# Tuning a minibinder against a Clostridioides difficile RCC1 domain protein

The target is an RCC1 domain-containing protein from Clostridioides difficile, possibly just one domain of it.

Target sequence: GSSSYGQLGLGDTAGKRVFTRMNVENIKDVVCGKMHVVVLKNDGTVWNSGNNSNGQLGLGDTTNRNVFTKVDIDNVKDVICGSSHTFIIKNDDTVWACGLNTSGQLGLGDTTNKNVFTKVDIDNVK

Starting binder, 78 residues: SEEERRAMLRAHSPAAALLALALRNGQEPKLTFAPDDDDDFDYGEFKRAVEEMARRALSEGFDDLDDLRRFFEELLAQ

The two are predicted to dock like this:
């Protein structure tokens, strides 16, 4: 059967149900951009859903997700979303970014979109 | 536009569902919308709309995620 999210809650990936355990338990923050949703859990993991055409989900591609999908990053203490991009702050206070960058909005010193979380050099953010 | 606003609310129905589930379980996850936004978009009003979707679902009662999905599909079809 389908879930209330359609495919978001109950998708089947190679016999695994990665999103069925991403429920409300241990959710710290739900942070929303214009067309995507980022969930930060208390264990420091990050799970994303929604538009990914600019790489804003940080999943290594530009394919939208209709199920919450775990991002290959850990030790995250905070998440900040722009309209089409995502920042995370790790426990060691490093800042990482992905998504739309055509106006330099990721603070990386270039204008290329990033589809994986890329470390931001804070000295370049002046 | 109204069509764009409805599409955005639909894209955030998963957040509304998570919020409804969390509230039923006695949890209060923080819901935050993009502060670095488009001048034409009132994220505060949008956040309140998503929270109201969750509150309505909680008031109506639901058994599972399918109930929430059906509820939000009907709510946003109006």
């Amino acid at each position: 059967g389908s879930s209330s999210y359609g495919q978001l809650g109950l998708g089947d990936t190679a016999g695994k149900r990665v999103f069925t355990r991403m429920n409300v338990e241990n959710i710290k923050d739900v942070v929303c951009g214009k067309m995507h949703v980022v969930v930060l859990k208390n264990d420091g993991t990050v799970w994303n859903s929604g538009n990914n055409s600019n790489g804003q989900l940080g999943l290594g591609d530009t394919t939208n997700r209709n199920v919450f999908t775990k991002v290959d990053i850990d030790n995250v203490k905070d998440v900040i979303c722009g309209s089409s991009h995502t920042f995370i702050i790790k426990n060691d206070d490093t800042v990482w970014a992905c998504g739309l960058n055509t106006s330099g909005q990721l603070g990386l010193g270039d204008t290329t979109n990033k589809n994986v979380f890329t470390k931001v050099d804070i000295d370049n953010v002046k | 536009s109204e069509e764009e606003r409805r599409a955005m609310l639909r894209a955030h129905s998963p957040a509304a569902a998570l919020l409804a589930l969390a509230l039923r379980n006695g949890q209060e996850p923080k819901l935050t919308f993009a502060p670095d936004d488009d001048d034409d978009f009132d994220y505060g009003e949008f956040k309140r709309a998503v929270e109201e979707m969750a509150r309505r679902a909680l008031s109506e009662g639901f058994d599972d995620l399918d109930d929430l999905r059906r509820f939000f599909e009907e709510l946003l079809a109006q």

In the starting model, the binder's first helix lay across the target's M35, V37, F68 and nearby hydrophobic residues. Its strand paired with the target's K28 to C32, and its third helix reached target S4 and Y5.

All structures and binding outcomes here are computed predictions, not measurements. Mutations always refer to the binder and were made on the template, the best design so far.

## Step 1: T32R

The binder's strand residue T32 made backbone hydrogen bonds with target V30 and C32 and leaned against V31. With arginine there, predicted affinity was essentially unchanged, and the template stayed.

R32 kept those bonds, adding a salt bridge to target D78 and a hydrogen bond to the V79 backbone. The binder also shifted, losing contact with target V31 and M22, which may have offset the additions.

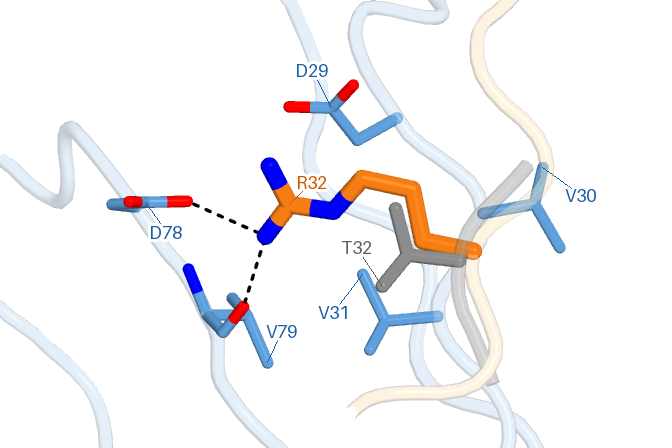
T32R near target D29, V31, D78 and V79, with the old side chain gray, the new one orange and target residues blue. The close-ups each come from a single predicted structure, whose polar contacts are dashed; the text goes by what most predictions agree on, which may be fewer bonds.

## Step 2: D66E

D66, in the binder's third helix, only grazed target S4. Lengthening it was predicted to be harmless but no help, so it was not kept. The binder moved, and E66 merely brushed target L8 and L10, apparently finding no useful partner.

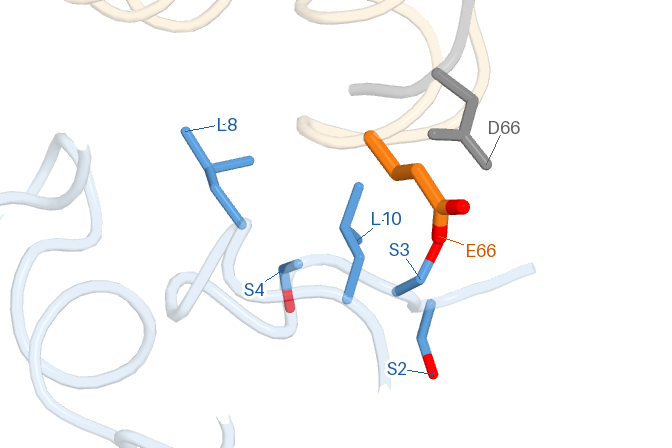
D66E with target S4, L8 and L10.

## Step 3: L21Y/T32R/R69E

L21, in the first helix, touched target V24. T32 paired with the target strand, and R69, in the third helix, rested on target S4 and Y5. The trio came out ahead in the prediction and became the template.

In a shifted pose, Y21 still met target V24, E69 skimmed F19, and R32 formed salt bridges with both D29 and D78. Arginine suits that acidic pair, but T32R alone had been neutral, so the gain probably needed at least one companion mutation.

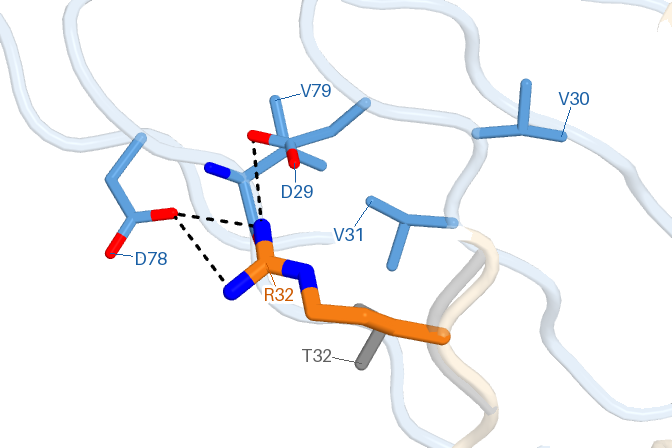
T32R with target D29, D78 and V79.

## Step 4: H12R

H12, in the first helix, sat against target C32 and K34 and hydrogen-bonded to the G33 backbone. The modelled interaction got weaker, and histidine stayed.

R12 added a bond to the target's K34 backbone but lost C32. A compact ring may fit here better than a long, positive side chain beside a lysine.

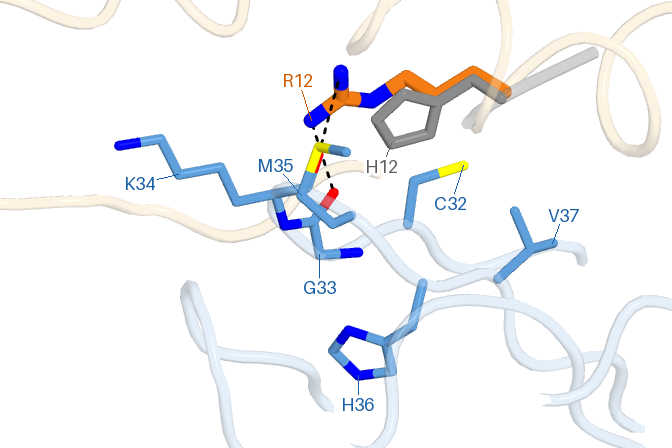
H12R with target C32, G33 and K34.

## Step 5: L31Y/P35A/D66K

The binder's strand residue L31 touched target V30, loop residue P35 grazed C81, and D66 now lay against K16. Predicted affinity decreased, and the set was dropped.

Y31 reached target V30 and C32, A35 had no lasting contact, and K66 only brushed F19. Repulsion between the new lysine and target K16 is plausible, though no mutation was isolated.

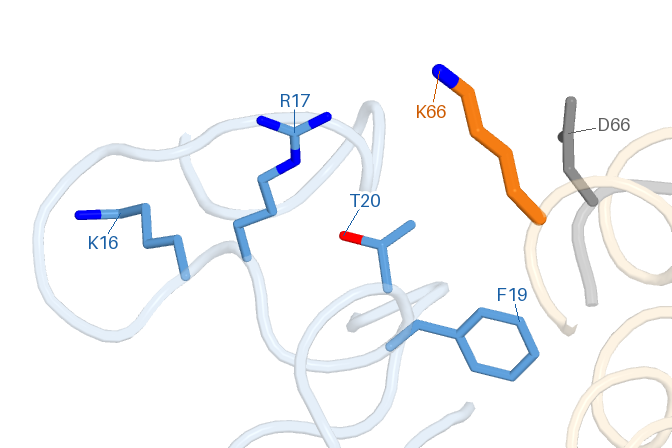
D66K with target K16, R17 and F19.

## Step 6: Q27R/P29E/F33L

In the binder's loop, Q27 skimmed target V24, E25 and N26, while P29 touched I27. Strand residue F33 covered target C32. This variant fell far behind in the prediction and was discarded.

It could not be placed reliably on the target, so contacts cannot explain the loss.

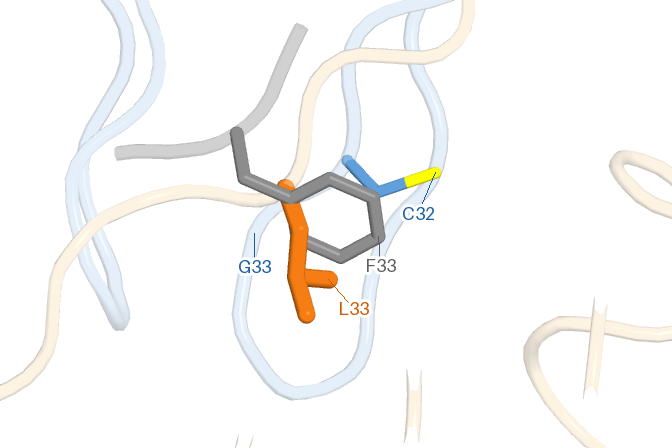
F33L with target C32 and G33.

## Step 7: P29S/D64N/E73I

P29 rested on target I27, while the binder's D64 and E73 had no persistent target contacts. The combination was predicted to be harmful and was set aside.

None of the new residues held a target contact. Small, polar serine gave up I27, a possible cause, though the other mutations may have contributed.

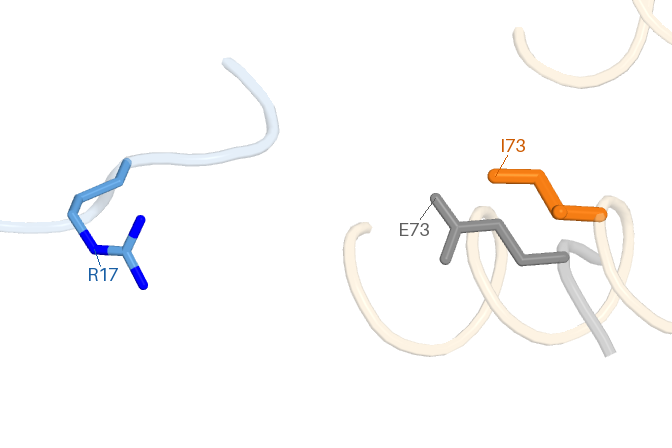
E73I with target R17.

## Step 8: P29Y

Here only the proline against target I27 changed. Predicted affinity held about level, leaving the template as it was. Y29 kept target I27 and added V30, suggesting that proline was not essential and that extra bulk bought little.

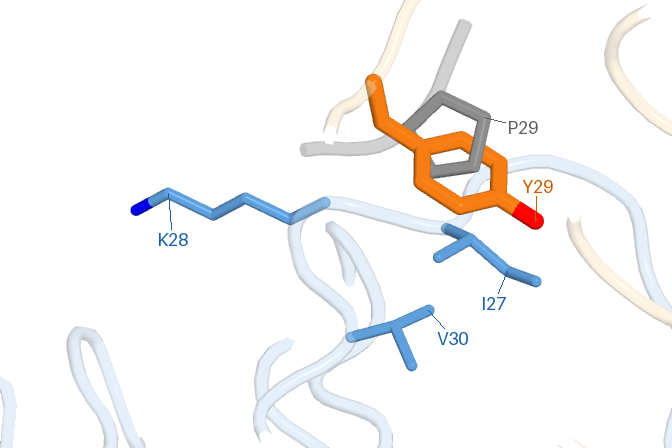
P29Y with target I27, K28 and V30.

## Step 9: D66W

The aspartate beside target K16 became a tryptophan. The modelled interaction was about as strong as before, and D66 stayed. W66 lay along target K16 and R17, perhaps trading charge attraction for a similar amount of surface contact.

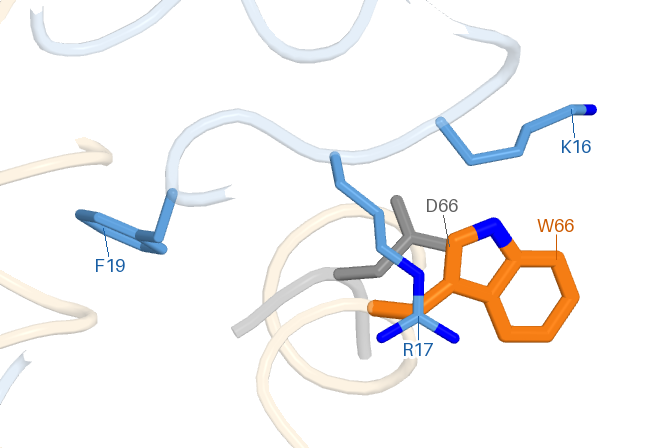
D66W with target K16, R17 and F19.

## Step 10: K30F/L31P/E73Y

The backbone of binder K30 bonded to target K28 and V30, L31 touched V30, and E73 made no stable contact. Predicted affinity decreased sharply, and the variant was rejected.

No trustworthy binding arrangement emerged. Proline lacks a backbone NH and tends to distort strands, making L31P a suspect, but it was never tested alone.

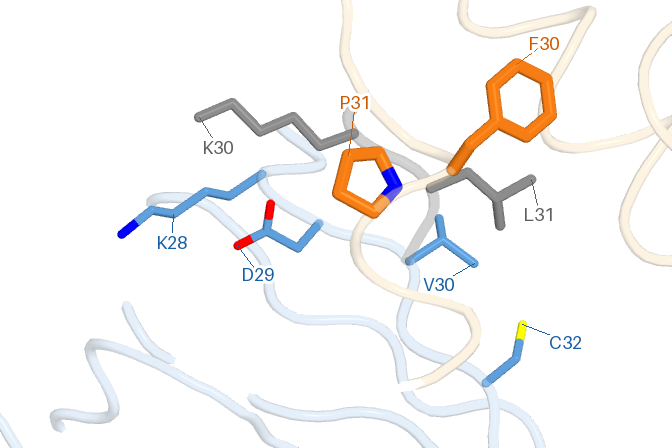
K30F/L31P laid onto the template's pose, with target K28, D29, V30 and C32.

## Step 11: L65I

L65, in the binder's third helix, rested on target F19. With isoleucine, the modelled interaction got much stronger, and this became the template.

I65 touched both target F19 and V24. In the first helix, binder A17 and L18 also gained F19, and P14 gained target V18. Branching closer to the backbone probably let both helices settle around this hydrophobic patch.

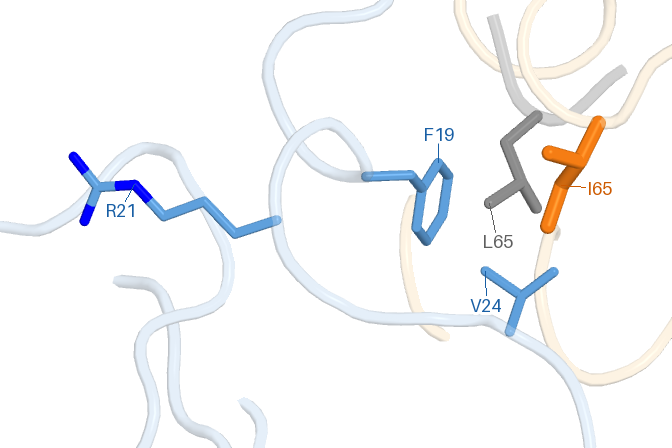
L65I with target F19, R21 and V24.

## Step 12: L18F

The binder's L18 nestled among target F19, M22, V24, I27, V30 and F68. Phenylalanine was predicted to be very harmful, so leucine remained.

F18 reached target V39 but lost V30. Hydrogen bonds from binder K30 to target K28 and from binder Y21 to target E25 disappeared too. The larger ring likely pried neighboring contacts apart.

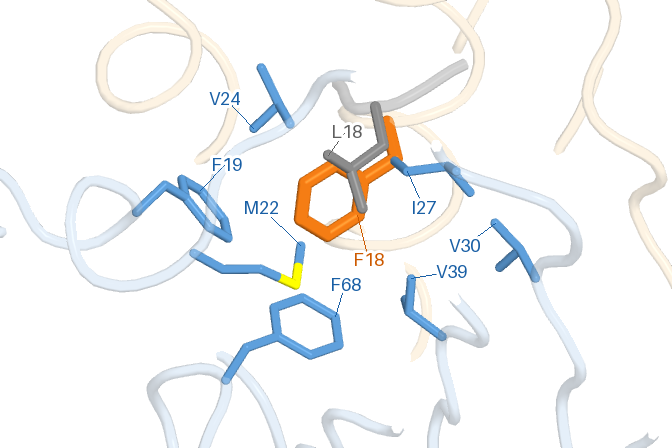
L18F among target F19, M22, V24, I27, V30, V39 and F68.

## Step 13: P29I/E69W/E73H

P29 touched target I27, E69 now lay against target V18, and E73 had no regular partner. The set came out far behind in the prediction and was not kept.

I29 retained target I27, but W69 met N66 and V67, and H73 met N66. The binder shifted and lost contacts with target V18, F19 and V30, so the new rings may have drawn it off the hydrophobic patch.

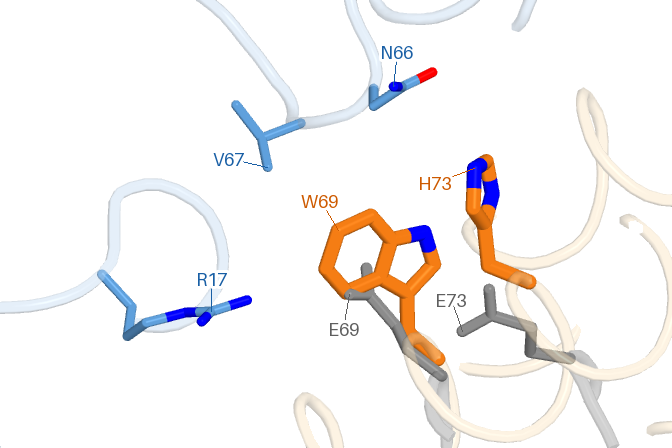
E69W/E73H with target R17, N66 and V67, the old binder laid onto the new pose.

## Step 14: Q27S/D38Q/D66E

Q27 brushed target E25 and N26, loop residue D38 had no lasting contact, and D66 grazed target F19. Predicted affinity fell steeply, and the template stood.

The new residues touched the target lightly at most, while the binder moved and lost contacts with target V18, E25 and V30. D66E had been harmless on the starting design, and the contacts do not reveal what caused this shift.

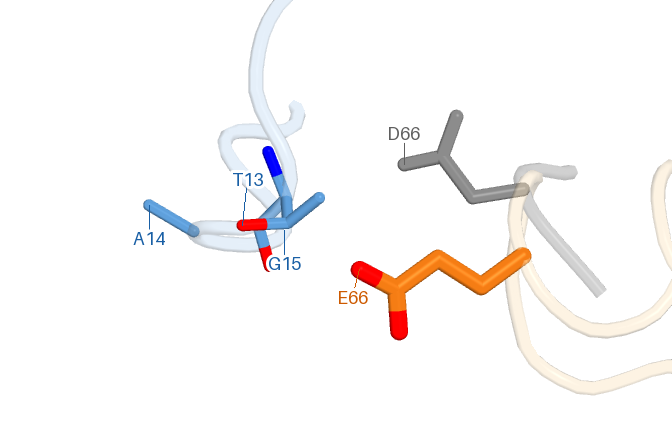
D66E with target T13, A14 and G15, the old binder laid onto the new pose.

## Step 15: M8V/F33M/E73D

M8, in the first helix, touched target K34 and M35. F33 covered target C32, and E73 had no steady partner. Together the mutations were predicted to be helpful, and they entered the template.

V8 kept only target M35, M33 kept C32, and D73 stayed clear. Binder H12 gained a hydrogen bond to the target's K34 backbone, and binder F41 also met K34, although contacts with target V37 and S83 were lost. Slimmer side chains may have eased the fit around K34, but the credit cannot be divided.

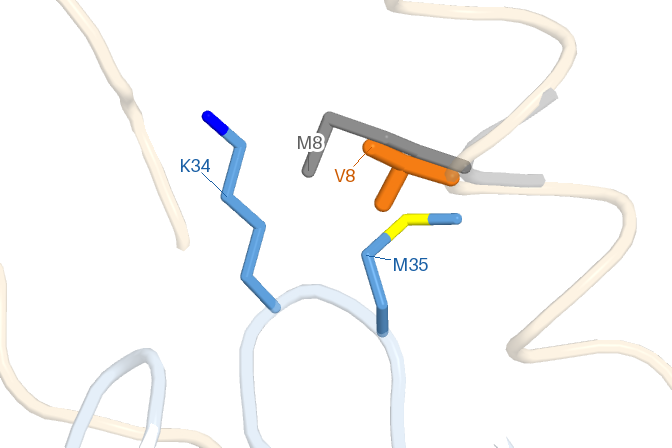
M8V with target K34 and M35.

## Step 16: A7N/P14G/L18A

Along the first helix, A7 skimmed target M35, P14 touched V18 and F68, and L18 filled its hydrophobic pocket. The modelled interaction got far weaker, and the mutations were dropped.

All three replacements made only glancing contacts, and the binder shifted. Removing so much nonpolar surface at positions 14 and 18 is the likely reason, though neither change was tested separately.

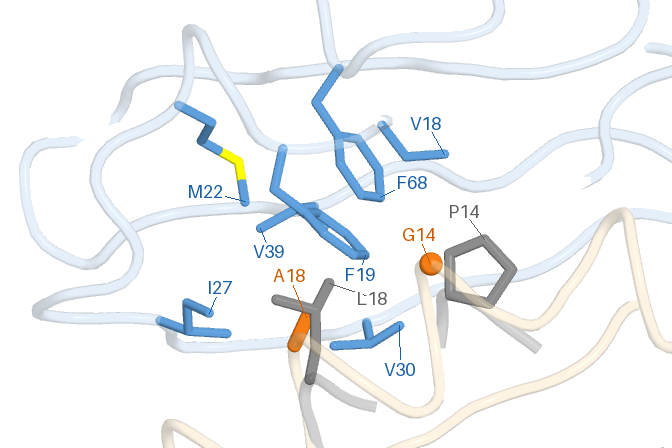
P14G/L18A with target V18, F19, M22, I27, V30 and F68.

## What this target wants

The best design came from step 15 and carried M8V/L21Y/T32R/F33M/L65I/R69E/E73D. It finished far ahead of the start in the prediction, with a confidently modelled interface.

Final binder: SEEERRAVLRAHSPAAALLAYALRNGQEPKLRMAPDDDDDFDYGEFKRAVEEMARRALSEGFDDIDDLERFFDELLAQ

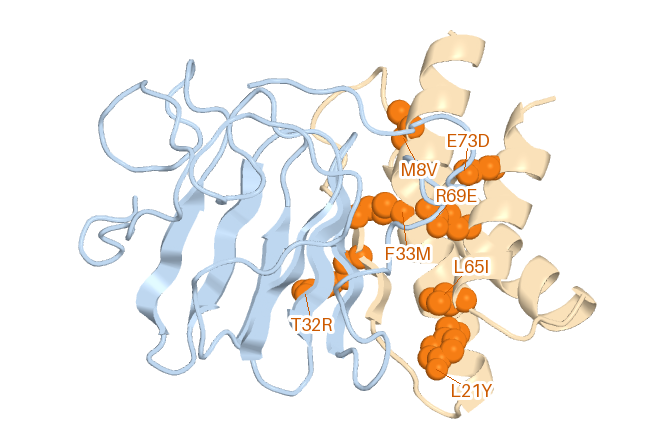
The final complex, with the target pale blue, the binder pale orange and side chains that differ from the start as orange spheres.

The predictions favor a snug hydrophobic fit around target F19 and V24, with leucine at binder position 18 and isoleucine at 65, flanked by P14 and Y21. They also favor regular backbone pairing from binder K30 through A34. Arginine at 32 complements target D29 and D78, though it did not help alone.

Near target C32 to M35, the favored design used histidine at 12 and modest nonpolar side chains at 8 and 33. Its acidic D66 and E69 faced the target's basic K16 and R17, although position 66 also tolerated tryptophan.

The predictions argue against phenylalanine at 18 and arginine at 12. On evidence from combined mutations, they also discourage shrinking 14 and 18, putting proline in the strand, and placing rings at 69 and 73.